Researcher: The target is a KANL3/Tex30 alpha/beta hydrolase-like domain-containing protein from the Asgard group, possibly a single domain of it: MYSFDEIDIVGHAGSVPNEYLRLKRGTDKYAIVFPGRGYTTQAPLLYYTDRFLLHRGINVLNINYNYVNDQKFAAKTQEEQMEWLQDDVVAAYRSAEEQLEEEICCLVGKSLGTIALAYILDEIPASRRLRFIWHTPLILLPQIQRSIKEYTPDSLFVIGTEDPHYDEAVLSELVKTSDARKAVIEGANHGMEVSTDPRDLLQVMEQVVQSLDDYFES

The starting binder is a nanobody: EVQLVESGGGLVQPGGSLRLSCAASGFYIRYSWMSWVRQAPGKGLEWIGRIEGRGDTKYNPSLESLVTISRDNSKNTLYLQMNSLRAEDTATYYCARLKFRQPSGKYVPSYWGQGTTVTVSS

Predicted complex (target, then binder):
Amino acid sequence: MYSFDEIDIVGHAGSVPNEYLRLKRGTDKYAIVFPGRGYTTQAPLLYYTDRFLLHRGINVLNINYNYVNDQKFAAKTQEEQMEWLQDDVVAAYRSAEEQLEEEICCLVGKSLGTIALAYILDEIPASRRLRFIWHTPLILLPQIQRSIKEYTPDSLFVIGTEDPHYDEAVLSELVKTSDARKAVIEGANHGMEVSTDPRDLLQVMEQVVQSLDDYFES
Amino acid sequence: EVQLVESGGGLVQPGGSLRLSCAASGFYIRYSWMSWVRQAPGKGLEWIGRIEGRGDTKYNPSLESLVTISRDNSKNTLYLQMNSLRAEDTATYYCARLKFRQPSGKYVPSYWGQGTTVTVSS
């Protein structure tokens, strides 16, 4: 149904690992997915988001940076770590734009990856129209709030009520300001888990996929 | 709007050297794969070489000892240095932007400059 390729992305410390999922039937659209620090593109939330996008005829570029096991990254200050992330994110966005024939239509960020979306908002022209999917966004960070308020991107926010970044008033303000959609998952933590029972995770993933479907229908 | 503007061509004596420039606008050469190609009068296109996103260069084996491709990311400009020029190097020289294309999995030209003409003659 789709092929796997890697594109040439050179970031802060060299090559940025990535995986380009291309529909064999062809499409002119792609999305870029930025994972969390330890929550990878193979983890359930991003796996099902990838499959949703592919089902809707959108190729997927997964950015597989892995900072958890990088001693050089761990040795950096928080400011230096954010500069490293920014370099990798900008390189990923620009390399995709310069090297792929398809046109970007969607950006997905999970946790740390929502800071990536904020960096990309500074890079895109005001006339560019993209959908932004914010999985477990770090909405208590002033950087995230400022970016969303300044750019008012077309957005879906997906977050659980047990996520440390969940604040109903903050989320409601961001939704109102950007005329965004939200999917608030009762009982879900930062990993989008409500319990250790895998059937509960399947129910959460169904709810998330339904929310994505509703968002793309609007 | 994407533009590629080659310059630096002209008349040069046999044995001489010349550096061609390709000024890019509307995209970032830093993140791009770029190529140089030439066309001698009445001949087909001949690939000279490329520079990849990482900065690595690859050359046509028959030209490798005579040419060097480089770039200056701050000026968004690609260069072709040519040495020990001969009459058979007389050609129009083009730079090209490459894009990744399926199903081949290869980078292929997506945009060309208008070219700059080099004439090697005494």

Where do they meet?

Modeller: All structures and binding outcomes here are computer predictions, not measurements. The site is largely acidic, spanning a target helix from Ala91 to Gln99, the following loop, and residues around Asp5, Asp8 and Arg22. The binder's CDR1 loop lies against the helix, CDR2 meets Asp8, and CDR3 reaches from the helix end toward Arg22. Numbering is sequential along each chain, not by antibody convention.

Researcher: What does p.Tyr28Arg do in the first round?

Modeller: Binder Tyr28 rests against target Arg94, and its backbone hydrogen-bonds to Glu98. Computed binding goes down sharply, so the start remains the running best. No reliable pose emerges, perhaps because the two arginines repel.

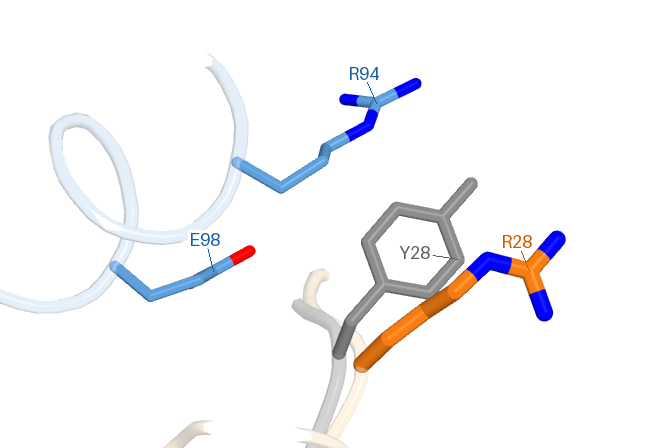
Binder p.Tyr28Arg is overlaid on the earlier pose, with the old side chain gray, the new one orange, and target Arg94 and Glu98 blue. The close-ups each come from a single predicted structure, whose polar contacts are dashed; the text follows the consensus of the predictions, so the two can differ.

Researcher: And p.Arg54Tyr with p.Gln102Asp?

Modeller: Binder Arg54 forms a salt bridge with target Asp8 and a hydrogen bond with Ser15; binder Gln102 hydrogen-bonds to target Asp5 and touches Arg22. The pair is predicted to be strongly deleterious. The binder's placement becomes uncertain. Added negative charge may suit this acidic site poorly, but neither mutation is isolated.

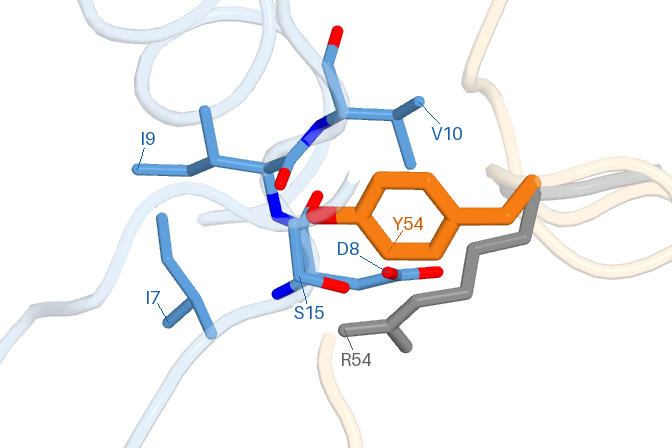
Binder p.Arg54Tyr is overlaid on the earlier pose beside target Asp8 and Ser15.

Researcher: What about p.Phe100Tyr with p.Gln102Glu?

Modeller: Both original residues contact target Asp5, and binder Phe100 shares a backbone hydrogen bond with target Gln99. Computed binding goes down. Without a dependable pose, repulsion between the glutamate and Asp5 or a poorly accommodated tyrosine hydroxyl are only possibilities.

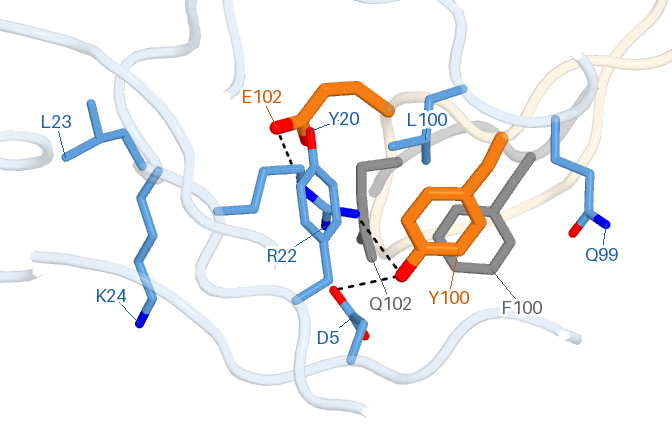
Binder p.Phe100Tyr and p.Gln102Glu appear with target Asp5, Arg22 and Gln99.

Researcher: How does p.Phe100Leu fare?

Modeller: It replaces that same ring beside target Asp5 and is predicted to boost binding greatly, giving a new running best. The leucine keeps the Asp5 and Gln99 contacts and also meets the target's Leu100, while binder Lys99 stops resting against target Glu98. A smaller, branched hydrophobic side chain probably fits here better than a ring.

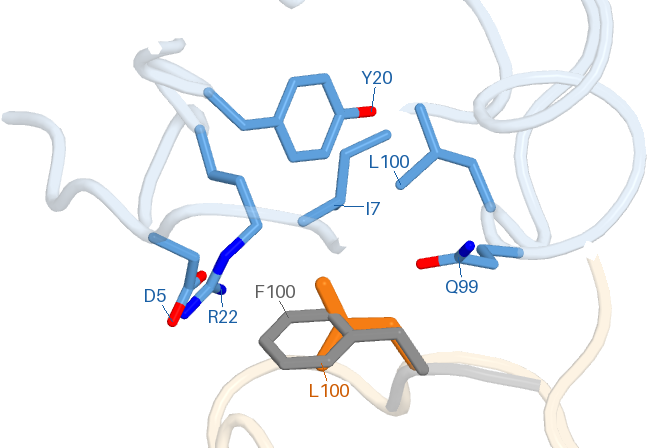
Binder p.Phe100Leu sits among target Asp5, Gln99 and Leu100.

Researcher: On that background, what does p.Tyr31Thr do?

Modeller: Binder Tyr31 lies across target Ala91, Arg94, Ser95 and Glu98, with its backbone bonded to Gln99. Computed binding goes down steeply, and no clear pose remains. Threonine is probably too short to cover that helix face.

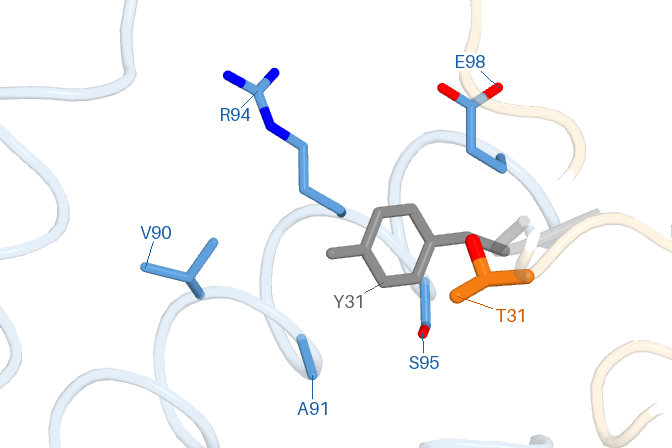
Binder p.Tyr31Thr is overlaid on the earlier pose near target Ala91, Arg94 and Ser95.

Researcher: And p.Tyr107Leu?

Modeller: Binder Tyr107 leans on target Gln99 and hydrogen-bonds to it. The mutation is predicted to diminish binding greatly. Leucine finds no stable contact, and binder Tyr28, Tyr31 and Leu100 also lose contacts, although binder Gln102 reaches target Glu102. The tyrosine's ring and hydroxyl may steady the wider interface.

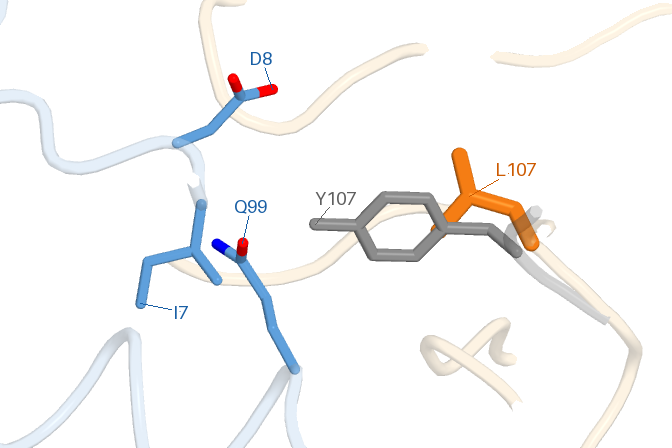
Binder p.Tyr107Leu appears with target Ile7, Asp8 and Gln99.

Researcher: What happens with p.Arg54Ser?

Modeller: In the running best, binder Arg54 contacts target Asp8, Val10 and Ser15. The change is predicted to be neutral and is not kept. Serine bonds to Asp8 through its backbone, and binder Tyr28 gains packing against target Glu98. The salt bridge therefore seems dispensable, so losing it probably does not explain the second round.

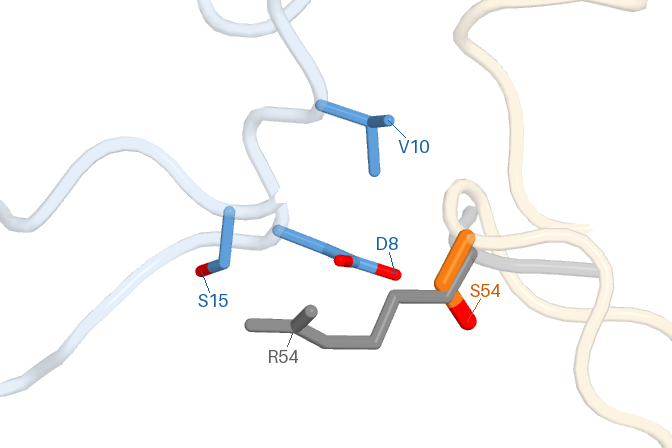
Binder p.Arg54Ser is shown beside target Asp8, Val10 and Ser15.

Researcher: What of p.Tyr28Phe with p.Pro103Thr?

Modeller: Binder Tyr28 meets target Arg94 and Glu98, whereas binder Pro103 has no lasting contact. Computed binding barely moves, and the running best stands. Phenylalanine keeps both partners, suggesting the hydroxyl matters little. Threonine grazes target Arg22, while binder Gln102 trades packing on Arg22 for a backbone bond to it and contacts with target Gly26 and Thr27.

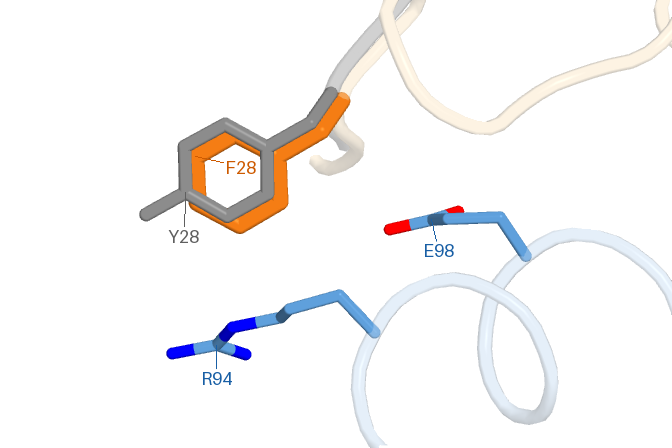
Binder p.Tyr28Phe appears with target Arg94 and Glu98.

Researcher: And p.Tyr28Ser with p.Leu100Phe?

Modeller: These replace the ring against target Arg94 and the leucine against target Asp5 and Leu100. Together they are predicted to be highly deleterious, leaving no trustworthy pose. Restoring phenylalanine undoes the earlier gain and could explain the drop, so serine's share is unknown.

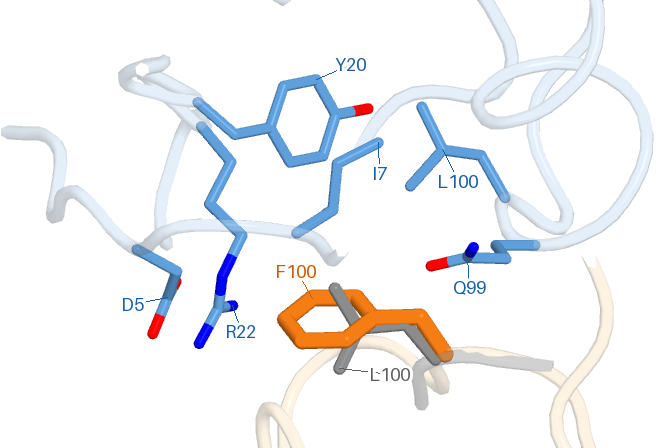
Binder p.Leu100Phe is drawn among target Asp5, Gln99 and Leu100.

Researcher: How about p.Tyr31His with p.Trp33Phe?

Modeller: Binder Tyr31 covers the helix, while binder Trp33 hydrogen-bonds to target Asp8 and presses against Asp8 and Gln99. Computed binding goes down markedly, with no settled pose. Both side chains shrink, and phenylalanine lacks tryptophan's hydrogen-bond donor, so either mutation could be responsible.

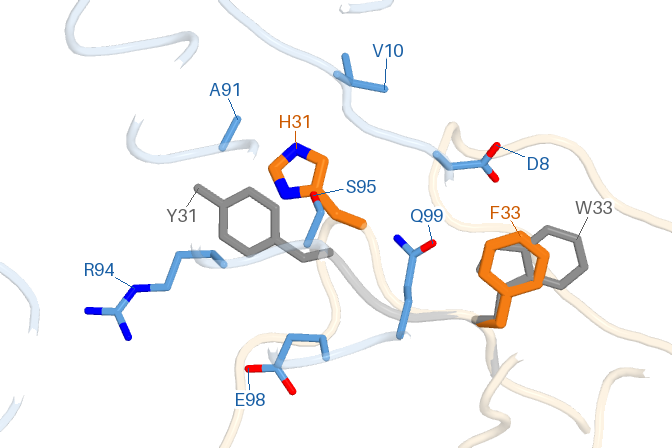
Binder p.Tyr31His and p.Trp33Phe are overlaid on the earlier pose near target Asp8, Arg94 and Gln99.

Researcher: And p.Tyr31Glu alone?

Modeller: It exchanges the ring spanning target Ala91 to Glu98 for an acid, and is predicted to diminish binding severely. The pose is again uncertain. Repulsion from target Glu98 may contribute, but uncharged threonine also fares badly, which points to the missing ring.

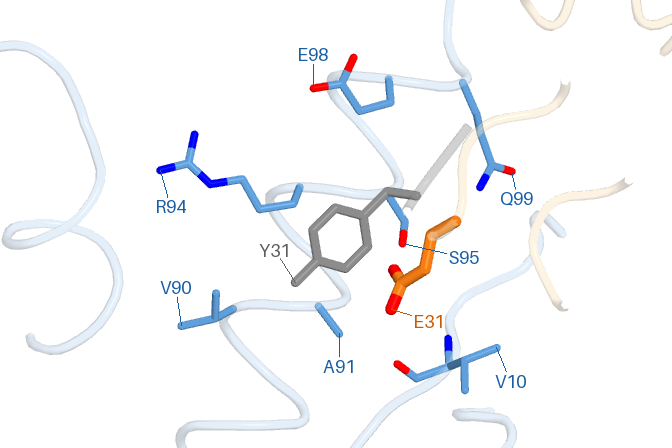
Binder p.Tyr31Glu is overlaid on the earlier pose beside target Arg94, Ser95 and Glu98.

Researcher: What do p.Arg97His and p.Pro103Gly do together?

Modeller: Binder Arg97 forms a salt bridge with target Glu98; binder Pro103 has no steady partner. The pair is predicted to be beneficial and joins p.Phe100Leu in the running best. Histidine bonds to the backbone of Glu98, and glycine brushes target Arg22. Binder Arg101 loses its salt bridge with target Glu101, but its backbone now bonds to Arg22, and the backbone of binder Gln102 bonds to Glu101. CDR3 may be settling more comfortably, though neither mutation can take the credit alone.

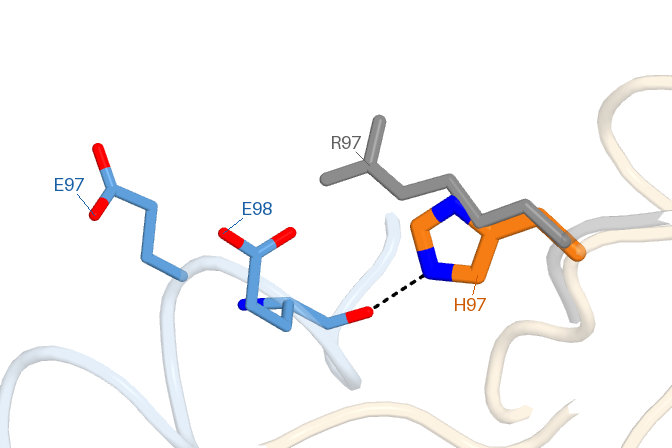
Binder p.Arg97His appears beside target Glu97 and Glu98.

Researcher: From there, what about p.Ser32Tyr with p.Gly53Gln?

Modeller: Binder Ser32 only skims target Glu98, and the backbone of binder Gly53 bonds to target Asp8. Computed binding goes far down, and the binder cannot be placed reliably. Either larger side chain might crowd the interface.

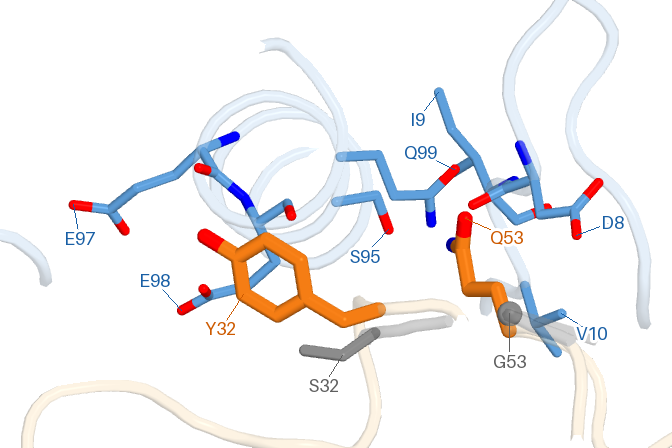
Binder p.Ser32Tyr and p.Gly53Gln are overlaid on the earlier pose near target Asp8 and Glu98.

Researcher: And p.Arg101Asp?

Modeller: Binder Arg101 now contacts target Arg22 through its own backbone. The charge reversal is predicted to be strongly deleterious, with no convincing pose. That backbone contact does not explain the result; repulsion from nearby target Glu101 might.

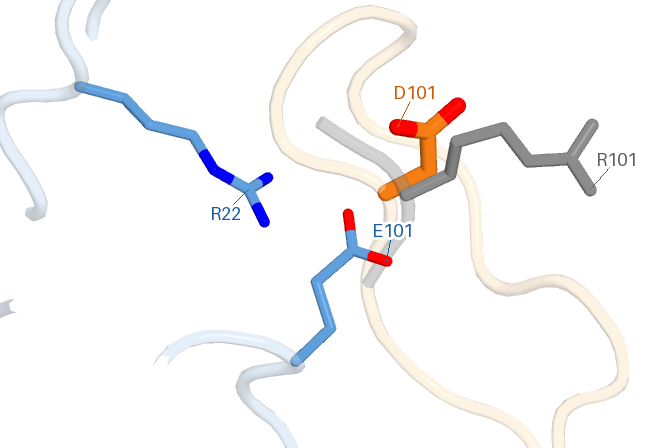
Binder p.Arg101Asp is overlaid on the earlier pose with target Arg22 and Glu101.

Researcher: What does p.Tyr28Phe do by itself?

Modeller: Binder Tyr28 still rests on target Arg94, with its backbone bonded to Glu98. Computed binding is essentially unchanged, so tyrosine stays. Phenylalanine preserves both contacts, suggesting the ring is what counts.

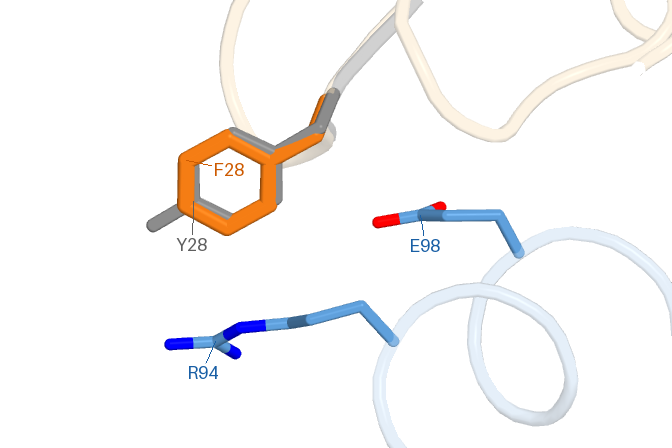
Binder p.Tyr28Phe is drawn next to target Arg94 and Glu98.

Researcher: And p.Gly53Ala?

Modeller: Binder Gly53 offers target Asp8 a backbone hydrogen bond. Adding a methyl group is predicted to be neutral, and glycine is retained. Alanine keeps the bond and nestles against Asp8, but binder Tyr31 loses target Ser95, and binder Arg54 loses target Glu6 and Val10. These shifts may cancel out.

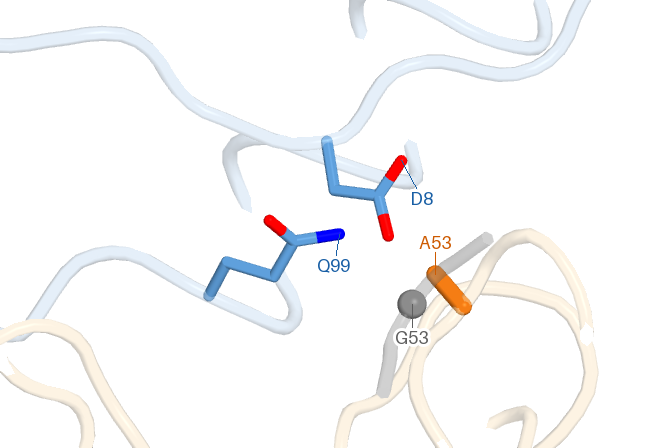
Binder p.Gly53Ala appears with target Asp8 and Gln99.

Researcher: How does p.Gly53Asp with p.Leu98Asp fare?

Modeller: Binder Gly53 bonds to target Asp8, while binder Leu98 lightly touches target Glu98. The pair is predicted to diminish binding greatly, and no firm pose results. Each mutation puts an acid near a target acid, so repulsion is plausible at either position.

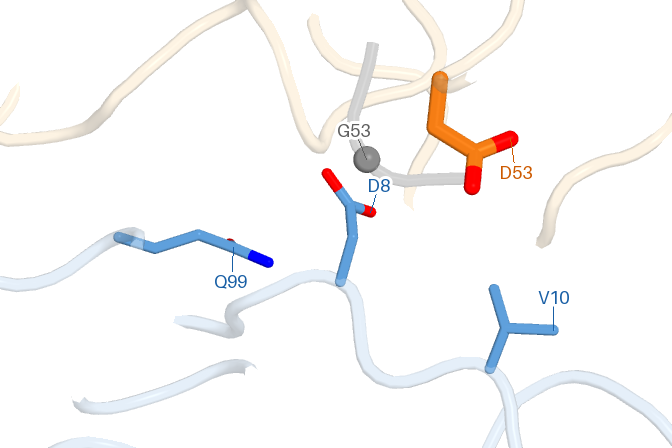
Binder p.Gly53Asp is shown near target Asp8, Val10 and Gln99.

Researcher: Which design comes out best overall?

Modeller: The one carrying p.Arg97His, p.Phe100Leu and p.Pro103Gly. Its computed binding is far above the start's, and its interface is predicted with moderate confidence. Its sequence is: EVQLVESGGGLVQPGGSLRLSCAASGFYIRYSWMSWVRQAPGKGLEWIGRIEGRGDTKYNPSLESLVTISRDNSKNTLYLQMNSLRAEDTATYYCAHLKLRQGSGKYVPSYWGQGTTVTVSS

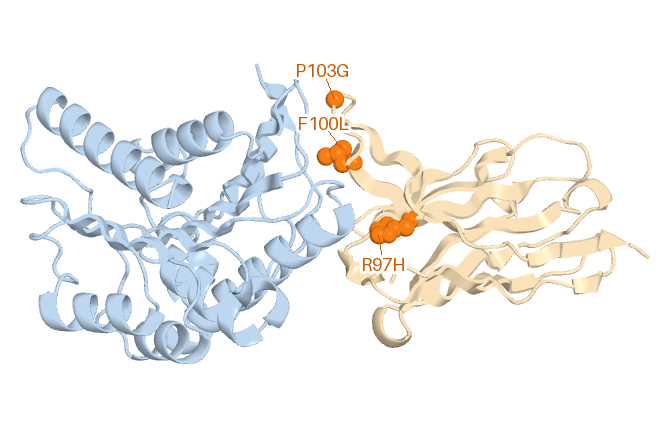
The final complex shows the target in pale blue and the binder in pale orange, with side chains that differ from the start as orange spheres.

Researcher: What does this target want from a binder?

Modeller: The predictions favor aromatic side chains along the target helix: tyrosine or phenylalanine at binder position 28 against Arg94, tyrosine at 31 across the helix face, and tyrosine at 107 against Gln99. Binder Trp33 links target Asp8 and Gln99, though it is never changed alone.

In CDR3, they favor leucine over an aromatic ring at 100, and His97 and Gly103 as a pair, with the loop making backbone hydrogen bonds around the target's helix end and Arg22. In CDR2, glycine or alanine suits position 53, and arginine or serine suits 54.

They disfavor stripping the rings from the helix contacts, enlarging binder positions 32 and 53 together, and adding acids. Every variant with a new aspartate or glutamate has lower computed binding to this acidic site, although only those at binder positions 31 and 101 are tested singly.